The target is a GYD domain-containing protein, with the sequence: MRTLLQVELDTEASNKLISNGELQQTMGELMGTLKPEAAYFYAMNGHRAMTLVVDLPDESSIVTACEPFWLTLQARVTAVPCMNADDLTSGLGRLPRA

The starting binder is: NNQMKPEDLNGMSSEEAEEAVADAFSQAIRQAREKGREKYVEAFERMSESRVFFIQQAREAGRSDEFINGLLRAFLRVARKFANQ

Here is the predicted structure of the unmutated complex.
């Protein structure tokens, strides 16, 4: 199941990891585990943020994928099903004619 | 006794299970705050915020009660693991 994870990092927790040089290693481990097909990093609402697109097989995997963000980064995480452009094109081609 | 187990949701409707899990998170947050355990308060708050959003999104997408209760059990499992550290 293609899932979009939107993550906002806690400012103090992420500042600490940057200042001690650990944020890149922490992110590298998370990316190695999640293996997202897409990852984008930005600032949102004054927080360091990211959007990841991952393939997760079931509901337990969705929650388990969030665990390190909650515990290590004290992050806010949301997860939603999503489509890439090919998925959308295929889905629209299956719609009945209006 | 104070920690709800994932199996405690068995036999509940998704609405009953959601309410029970919400109460369990509220209790965990209050207890952590009373003990001055700020990192625990923050972690439980983040989990609870994500839980509310995930369940709302699942309902809007028309996911089954079985799927929703599976999510709720997974949230309880993670919360219990954290609380027992």
């Amino acid at each position: 199941m293609r899932t979009l994870l939107q993550v906002e990092l806690d400012t103090e927790a992420s500042n600490k990891l940057i200042s001690n040089g650990e944020l890149q290693q922490t992110m590298g481990e998370l990316m190695g585990t999640l293996k997202p097909e897409a990852a984008y990093f930005y600032a949102m609402n004054g927080h360091r943020a990211m959007t990841l697109v991952v393939d997760l097989p079931d509901e337990s995997s969705i929650v388990t994928a969030c665990e390190p963000f909650w515990l290590t980064l004290q992050a806010r995480v949301t997860a939603v099903p999503c489509m890439n452009a090919d998925d959308l094109t295929s889905g629209l081609g299956r719609l009945p004619r209006a | 006794n104070n920690q709800m187990k994932p199996e405690d949701l068995n036999g509940m409707s998704s609405e009953e299970a959601e309410e029970a899990v919400a109460d369990a998170f509220s209790q965990a947050i209050r207890q952590a705050r009373e003990k001055g355990r700020e990192k625990y308060v923050e972690a439980f708050e983040r989990m609870s915020e994500s839980r509310v959003f995930f369940i709302q999104q699942a309902r809007e997408a028309g996911r089954s009660d079985e799927f929703i209760n599976g999510l709720l059990r997974a949230f309880l499992r993670v919360a219990r693991k954290f609380a027992n550290q």

All structures and outcomes here are computed predictions, and none has been tested by experiment.

## Design 1: S50→K

The replacement S50→K, in the binder's second helix, reduces predicted binding. Neither version is placed reliably on the target, so contacts cannot explain the difference. The starting binder remains the running best.

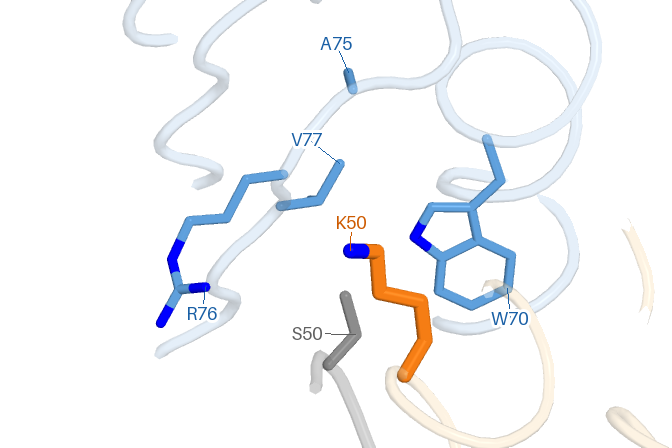
S50→K, with the old side chain gray, the new one orange, and target W70, A75, R76 and V77 blue. Throughout, dashed lines are the polar contacts of just the one model drawn; only those that persist from model to model count as bonds in the text.

## Design 2: S50→K and F53→M

Pairing S50→K with F53→M, a turn along the helix, also reduces predicted binding. The binding geometry is still uncertain, leaving the methionine's role unclear.

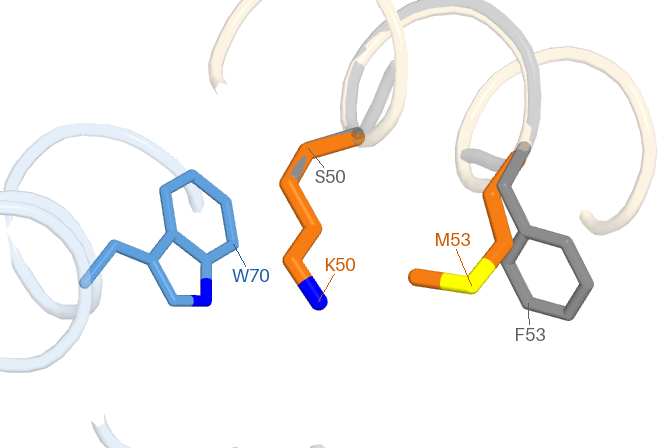
S50→K and F53→M with target W70, the old binder laid onto the new pose.

## Design 3: F53→R and Q57→E

With F53→R and Q57→E in helix 2, predicted binding is improved, and this design becomes the running best. The binder now takes a defined position, yet R53 has no lasting partner and E57 only grazes target T78, A79 and V80. These contacts do little to explain the gain.

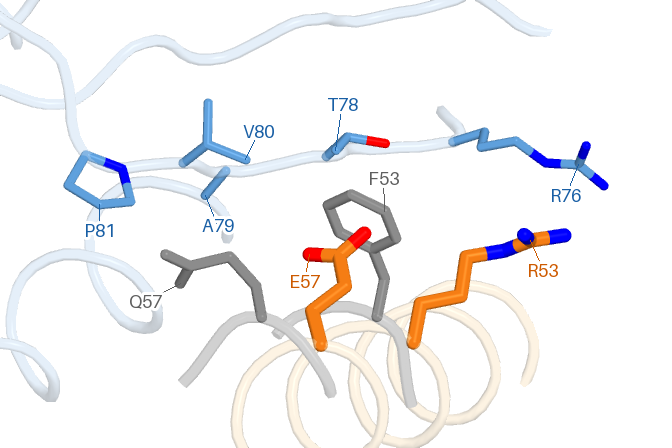
F53→R and Q57→E with target R76, T78, A79 and V80.

## Design 4: F82→D

F82→D, in helix 3, reduces predicted binding. The phenylalanine rests against target E67 and L71, whereas the aspartate loses that packing and brings a negative charge near E67. Both effects probably outweigh a new contact between binder V78 and target V63.

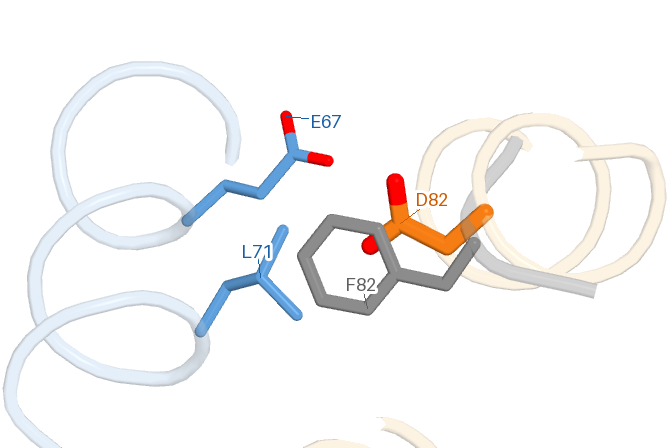
F82→D with target E67 and L71.

## Design 5: R46→I and E49→L

When helix 2 receives R46→I and E49→L, predicted binding is greatly reduced. In the running best, R46 lies against target W70, Q74 and A75, while E49 forms a salt bridge with target R76. The variant has no dependable placement. Losing those interactions may cost more than is gained by removing the repulsion between R46 and target R76.

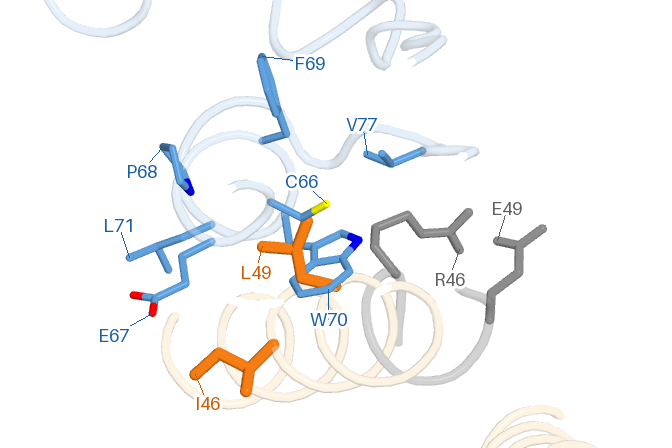
R46→I and E49→L laid onto the earlier pose, with target C66 through L71 and V77.

## Design 6: R53→E and E57→Q

R53→E and E57→Q improve predicted binding, and both carry forward. E53 forms a hydrogen bond to target T78, where arginine had no steady partner. Q57 brushes target T78, A79 and V80 much as the glutamate did. Because Q57 restores the starting residue, the running best now differs from the start only by F53→E, which accounts for the net gain so far.

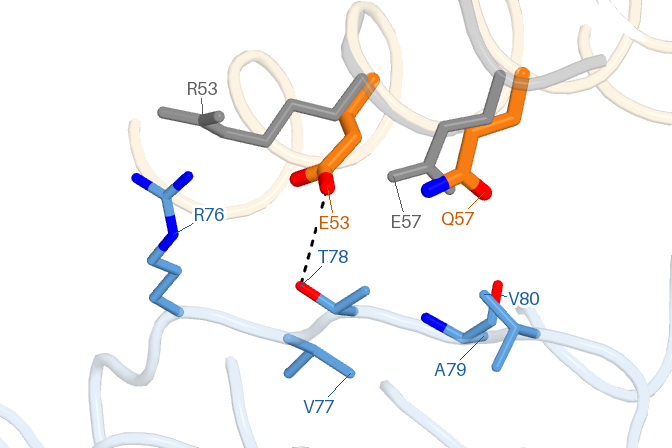
R53→E and E57→Q with target R76 through V80.

## Design 7: F67→N

Predicted binding is reduced by F67→N in helix 3. The ring packs against target E59, which the smaller asparagine hardly reaches, suggesting that a broad nonpolar surface is useful even beside a glutamate. Binder E42 also ends up near the like charge of target D10.

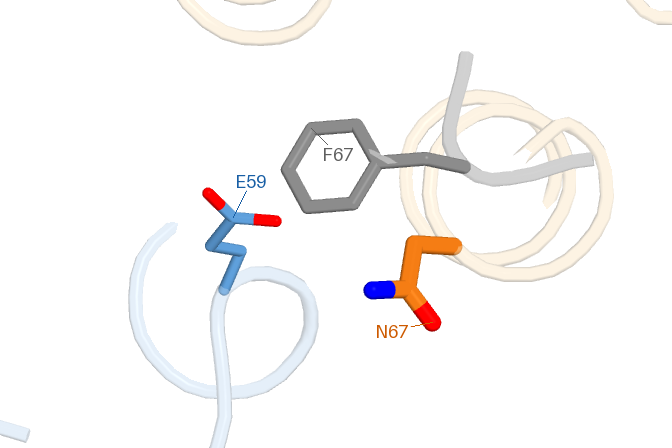
F67→N with target E59.

## Design 8: M47→W and F82→K

Together, M47→W in helix 2 and F82→K in helix 3 sharply reduce predicted binding. Beforehand, M47 touches target W70, and F82 covers target E67 and L71. Afterward, the binder cannot be positioned reliably. Crowding by the tryptophan, loss of the phenylalanine's packing, or both could be responsible.

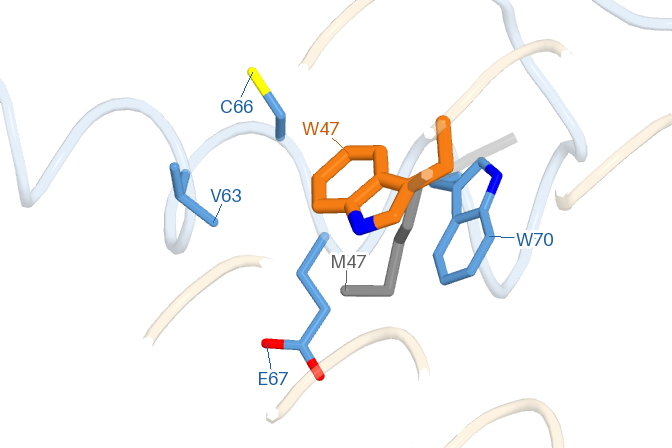
M47→W with target V63, C66, E67 and W70.

## Design 9: S50→W

The single replacement S50→W greatly reduces predicted binding. In the running best, the serine sits against target W70 and forms a hydrogen bond with it. With tryptophan, no clear binding arrangement emerges. The site probably has room for only a small side chain, which would also fit the earlier result with lysine.

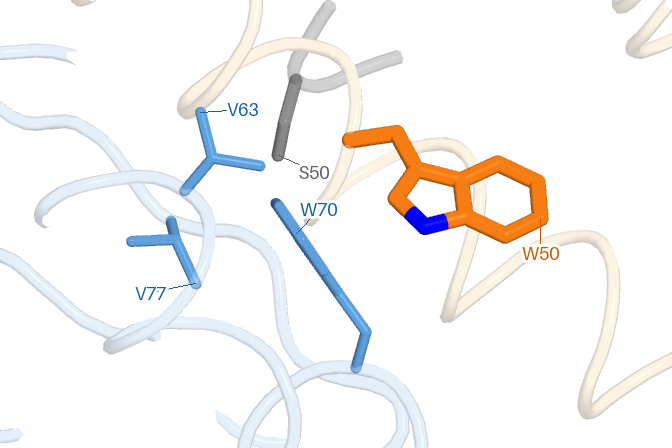
S50→W laid onto the earlier pose, with target V63, W70 and V77.

## Design 10: L71→H and F82→I

With L71→H and F82→I in the binder's third helix, predicted binding is strongly reduced. Binder L71 normally meets target E59, while F82 meets target E67 and L71. The variant's placement is uncertain. A more polar residue at 71 and a smaller one at 82 may each disturb packing, but their effects cannot be separated.

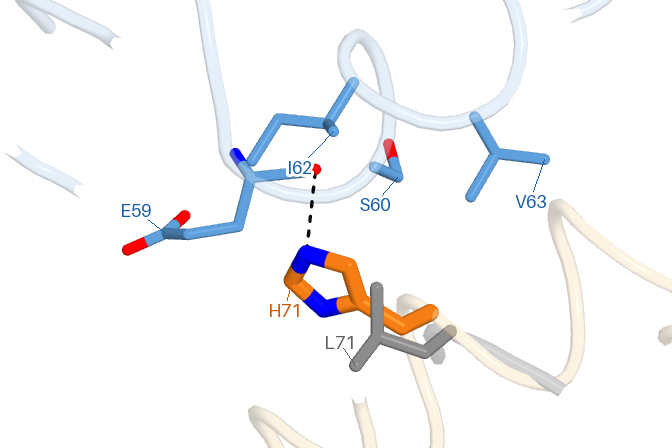
Binder L71→H with target E59, S60, I62 and V63.

## Design 11: E34→Q and F75→H

Combining E34→Q in helix 1 with F75→H in helix 3 reduces predicted binding. Position 34 makes no persistent target contact in either form. F75 spans target V63 and W70, whereas histidine keeps only V63. That loss is the likelier cause, even though binder V78 now reaches W70.

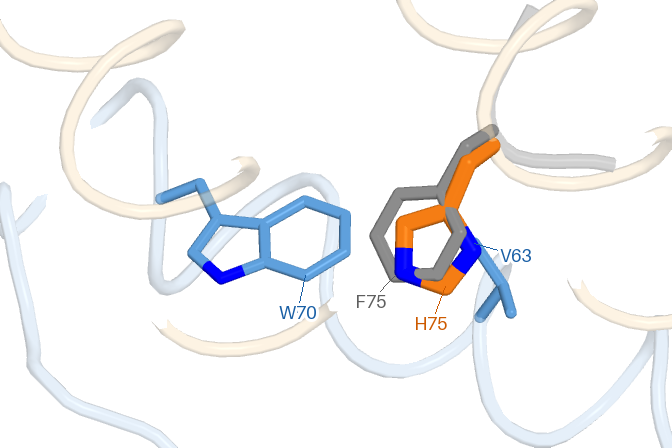
F75→H with target V63 and W70.

## Design 12: S50→E and Q57→F

Predicted binding is greatly reduced by S50→E and Q57→F in helix 2. The variant lacks a well-defined position on the target. Since Q57 only skims the target strand while S50 forms a hydrogen bond to target W70, suspicion falls on the serine's replacement, although the phenylalanine may contribute.

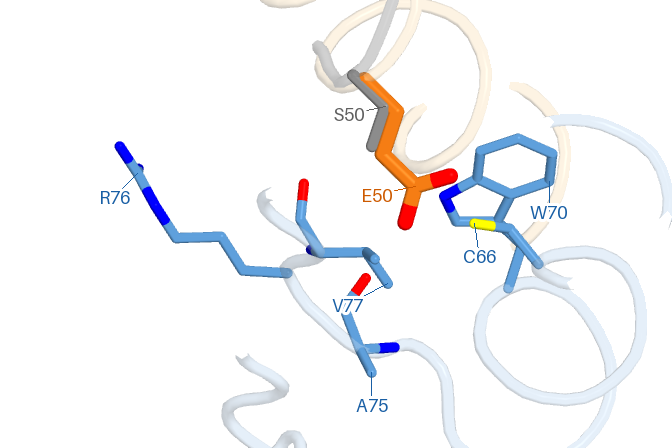
S50→E laid onto the earlier pose, with target C66, W70 and A75 through V77.

## Design 13: E42→K

The charge reversal E42→K, in helix 2, improves predicted binding and joins the running best. Lysine gives up the glutamate's hydrogen bond to target Q74 but still lies against it, and adds a salt bridge to target E12. A positive charge appears to suit this acidic patch. Binder V78 also gains contact with target W70.

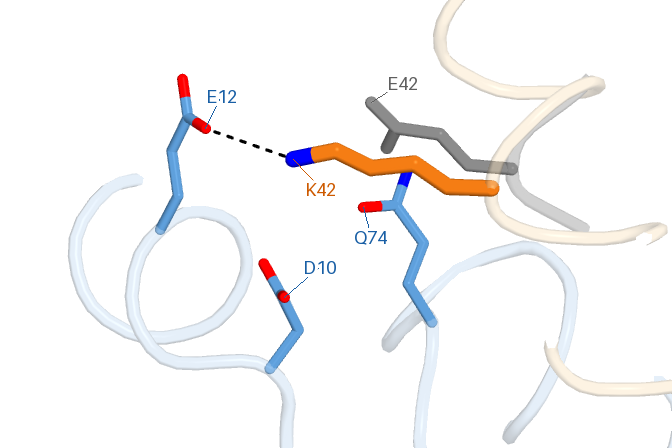
E42→K with target D10, E12 and Q74.

## Design 14: Q3→L and A43→V

With Q3→L in a loop and A43→V in helix 2, predicted binding is improved, and both replacements are kept. Position 3 has no stable target contact before or after. Alanine at 43 touches only target L71, while valine also reaches W70 and Q74, so fuller packing is the likely benefit. Elsewhere, binder K42 adds a salt bridge to target D10, and binder F54 meets target C66.

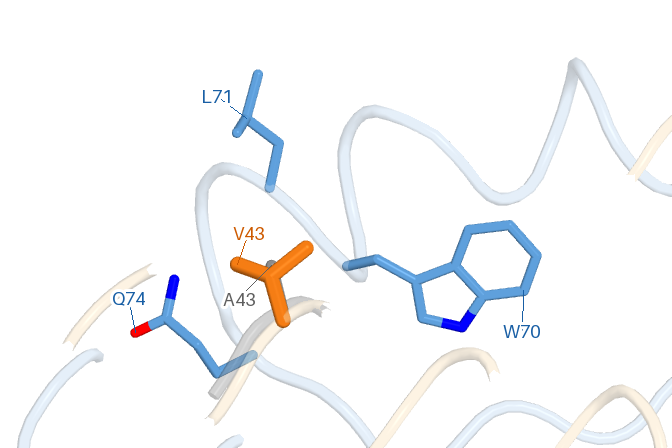
A43→V with target W70, L71 and Q74.

## Design 15: L71→N and Q85→E

L71→N in helix 3 and Q85→E at the binder's end sharply reduce predicted binding. Position 85 barely reaches target L71 either way. At binder position 71, packing against target E59 gives way to glancing contacts with E59, S60 and V63. Binder F54 also loses target C66, T78 and A79. This wider loosening seems to outweigh a hydrogen bond gained between binder E53 and target T78, and new packing of binder V78 against target V63.

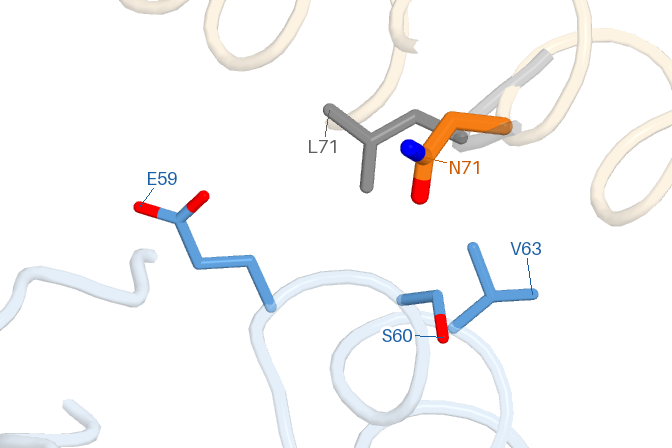
Binder L71→N with target E59, S60 and V63.

## Design 16: F54→V and R63→Y

Predicted binding is reduced when F54→V in helix 2 accompanies R63→Y in the following loop. F54 reaches both a target helix, at I62 and C66, and a target strand, at T78 and A79. The shorter valine keeps only the strand, a plausible reason for the decline. Tyrosine exchanges the arginine's faint contact with target M1 for packing against target P81.

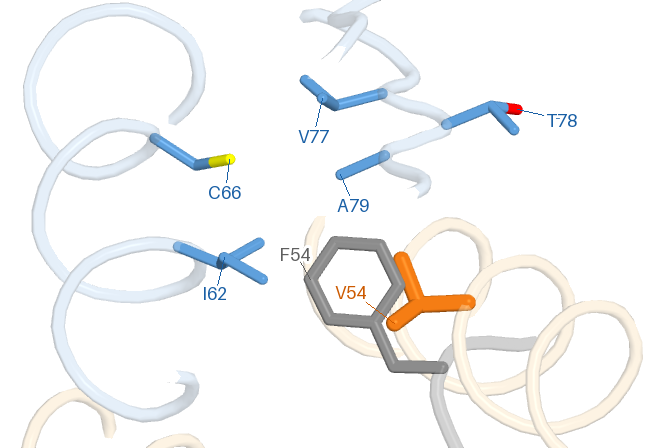
F54→V with target I62, C66, T78 and A79.

## Design 17: A74→Y and F82→R

A74→Y and F82→R, both in helix 3, greatly reduce predicted binding. Tyrosine touches target S60 and V63, as alanine does. Arginine forms a salt bridge with target E67 and retains target L71, but loses the ring's contact with W70. Binder R63 gains a salt bridge to target E59, while binder K42 loses its bridge to target E12. The new charge pairs apparently cannot compensate, though the tyrosine's bulk may also matter.

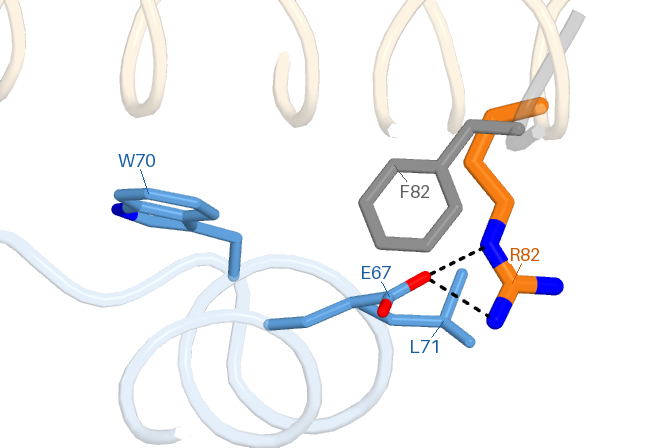
F82→R with target E67, W70 and L71.

## Design 18: V43→L and Q57→E

With V43→L and Q57→E in helix 2, predicted binding is strongly reduced. Leucine keeps target W70 and L71 but loses Q74, while E57 settles against target V80. Binder Y40 parts from target L71, and binder K42 from target E12. The longer leucine may displace its neighbors, but its effect is not isolated.

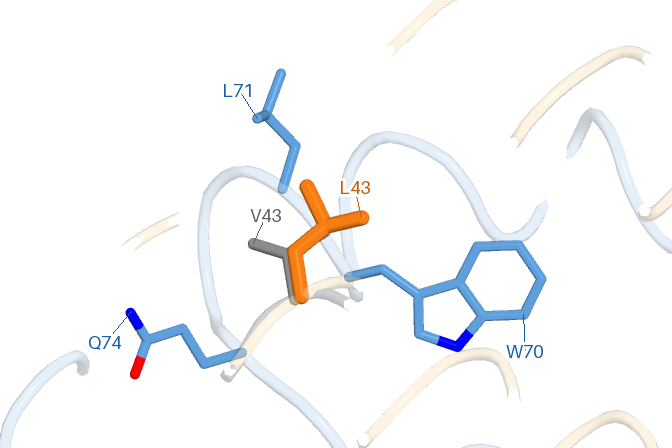
V43→L with target W70, L71 and Q74.

## What the predictions favor

Design 14 is the best overall. It carries Q3→L, E42→K, A43→V and F53→E, with a confidently modelled interface and predicted binding greatly improved over the start.

Its sequence is: NNLMKPEDLNGMSSEEAEEAVADAFSQAIRQAREKGREKYVKVFERMSESRVEFIQQAREAGRSDEFINGLLRAFLRVARKFANQ

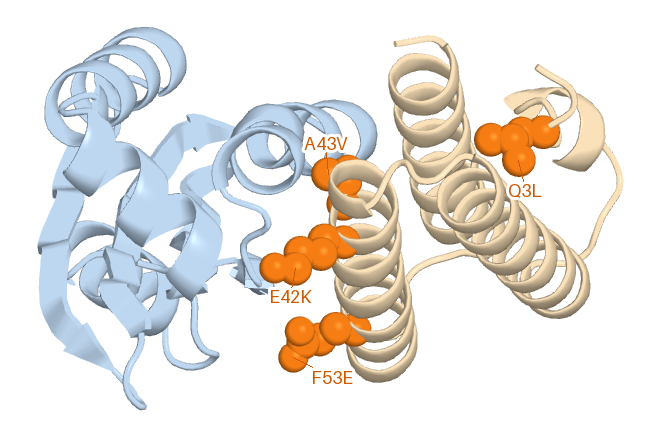
The final complex, with the target pale blue, the binder pale orange, and side chains that differ from the start as orange spheres.

The predictions favor close nonpolar packing by binder helices 2 and 3. Binder V43, M47, F75, V78 and F82 surround target W70, binder F54 spans the target's helix and strand, and binder F67 and L71 lie against target E59. Fit seems especially important at binder position 50, where a small, hydrogen-bonding serine is preferred, and at 43, where designs with valine fare best.

Around this core, the favored binder matches polar partners: K42 with target D10 and E12, K81 with target E67, R46 with the backbone of target Q74, and E53 beside target T78. The predictions argue against enlarging binder S50, placing an acid next to target E67, or exchanging the large nonpolar interface residues for smaller or more polar ones, even where a salt bridge results.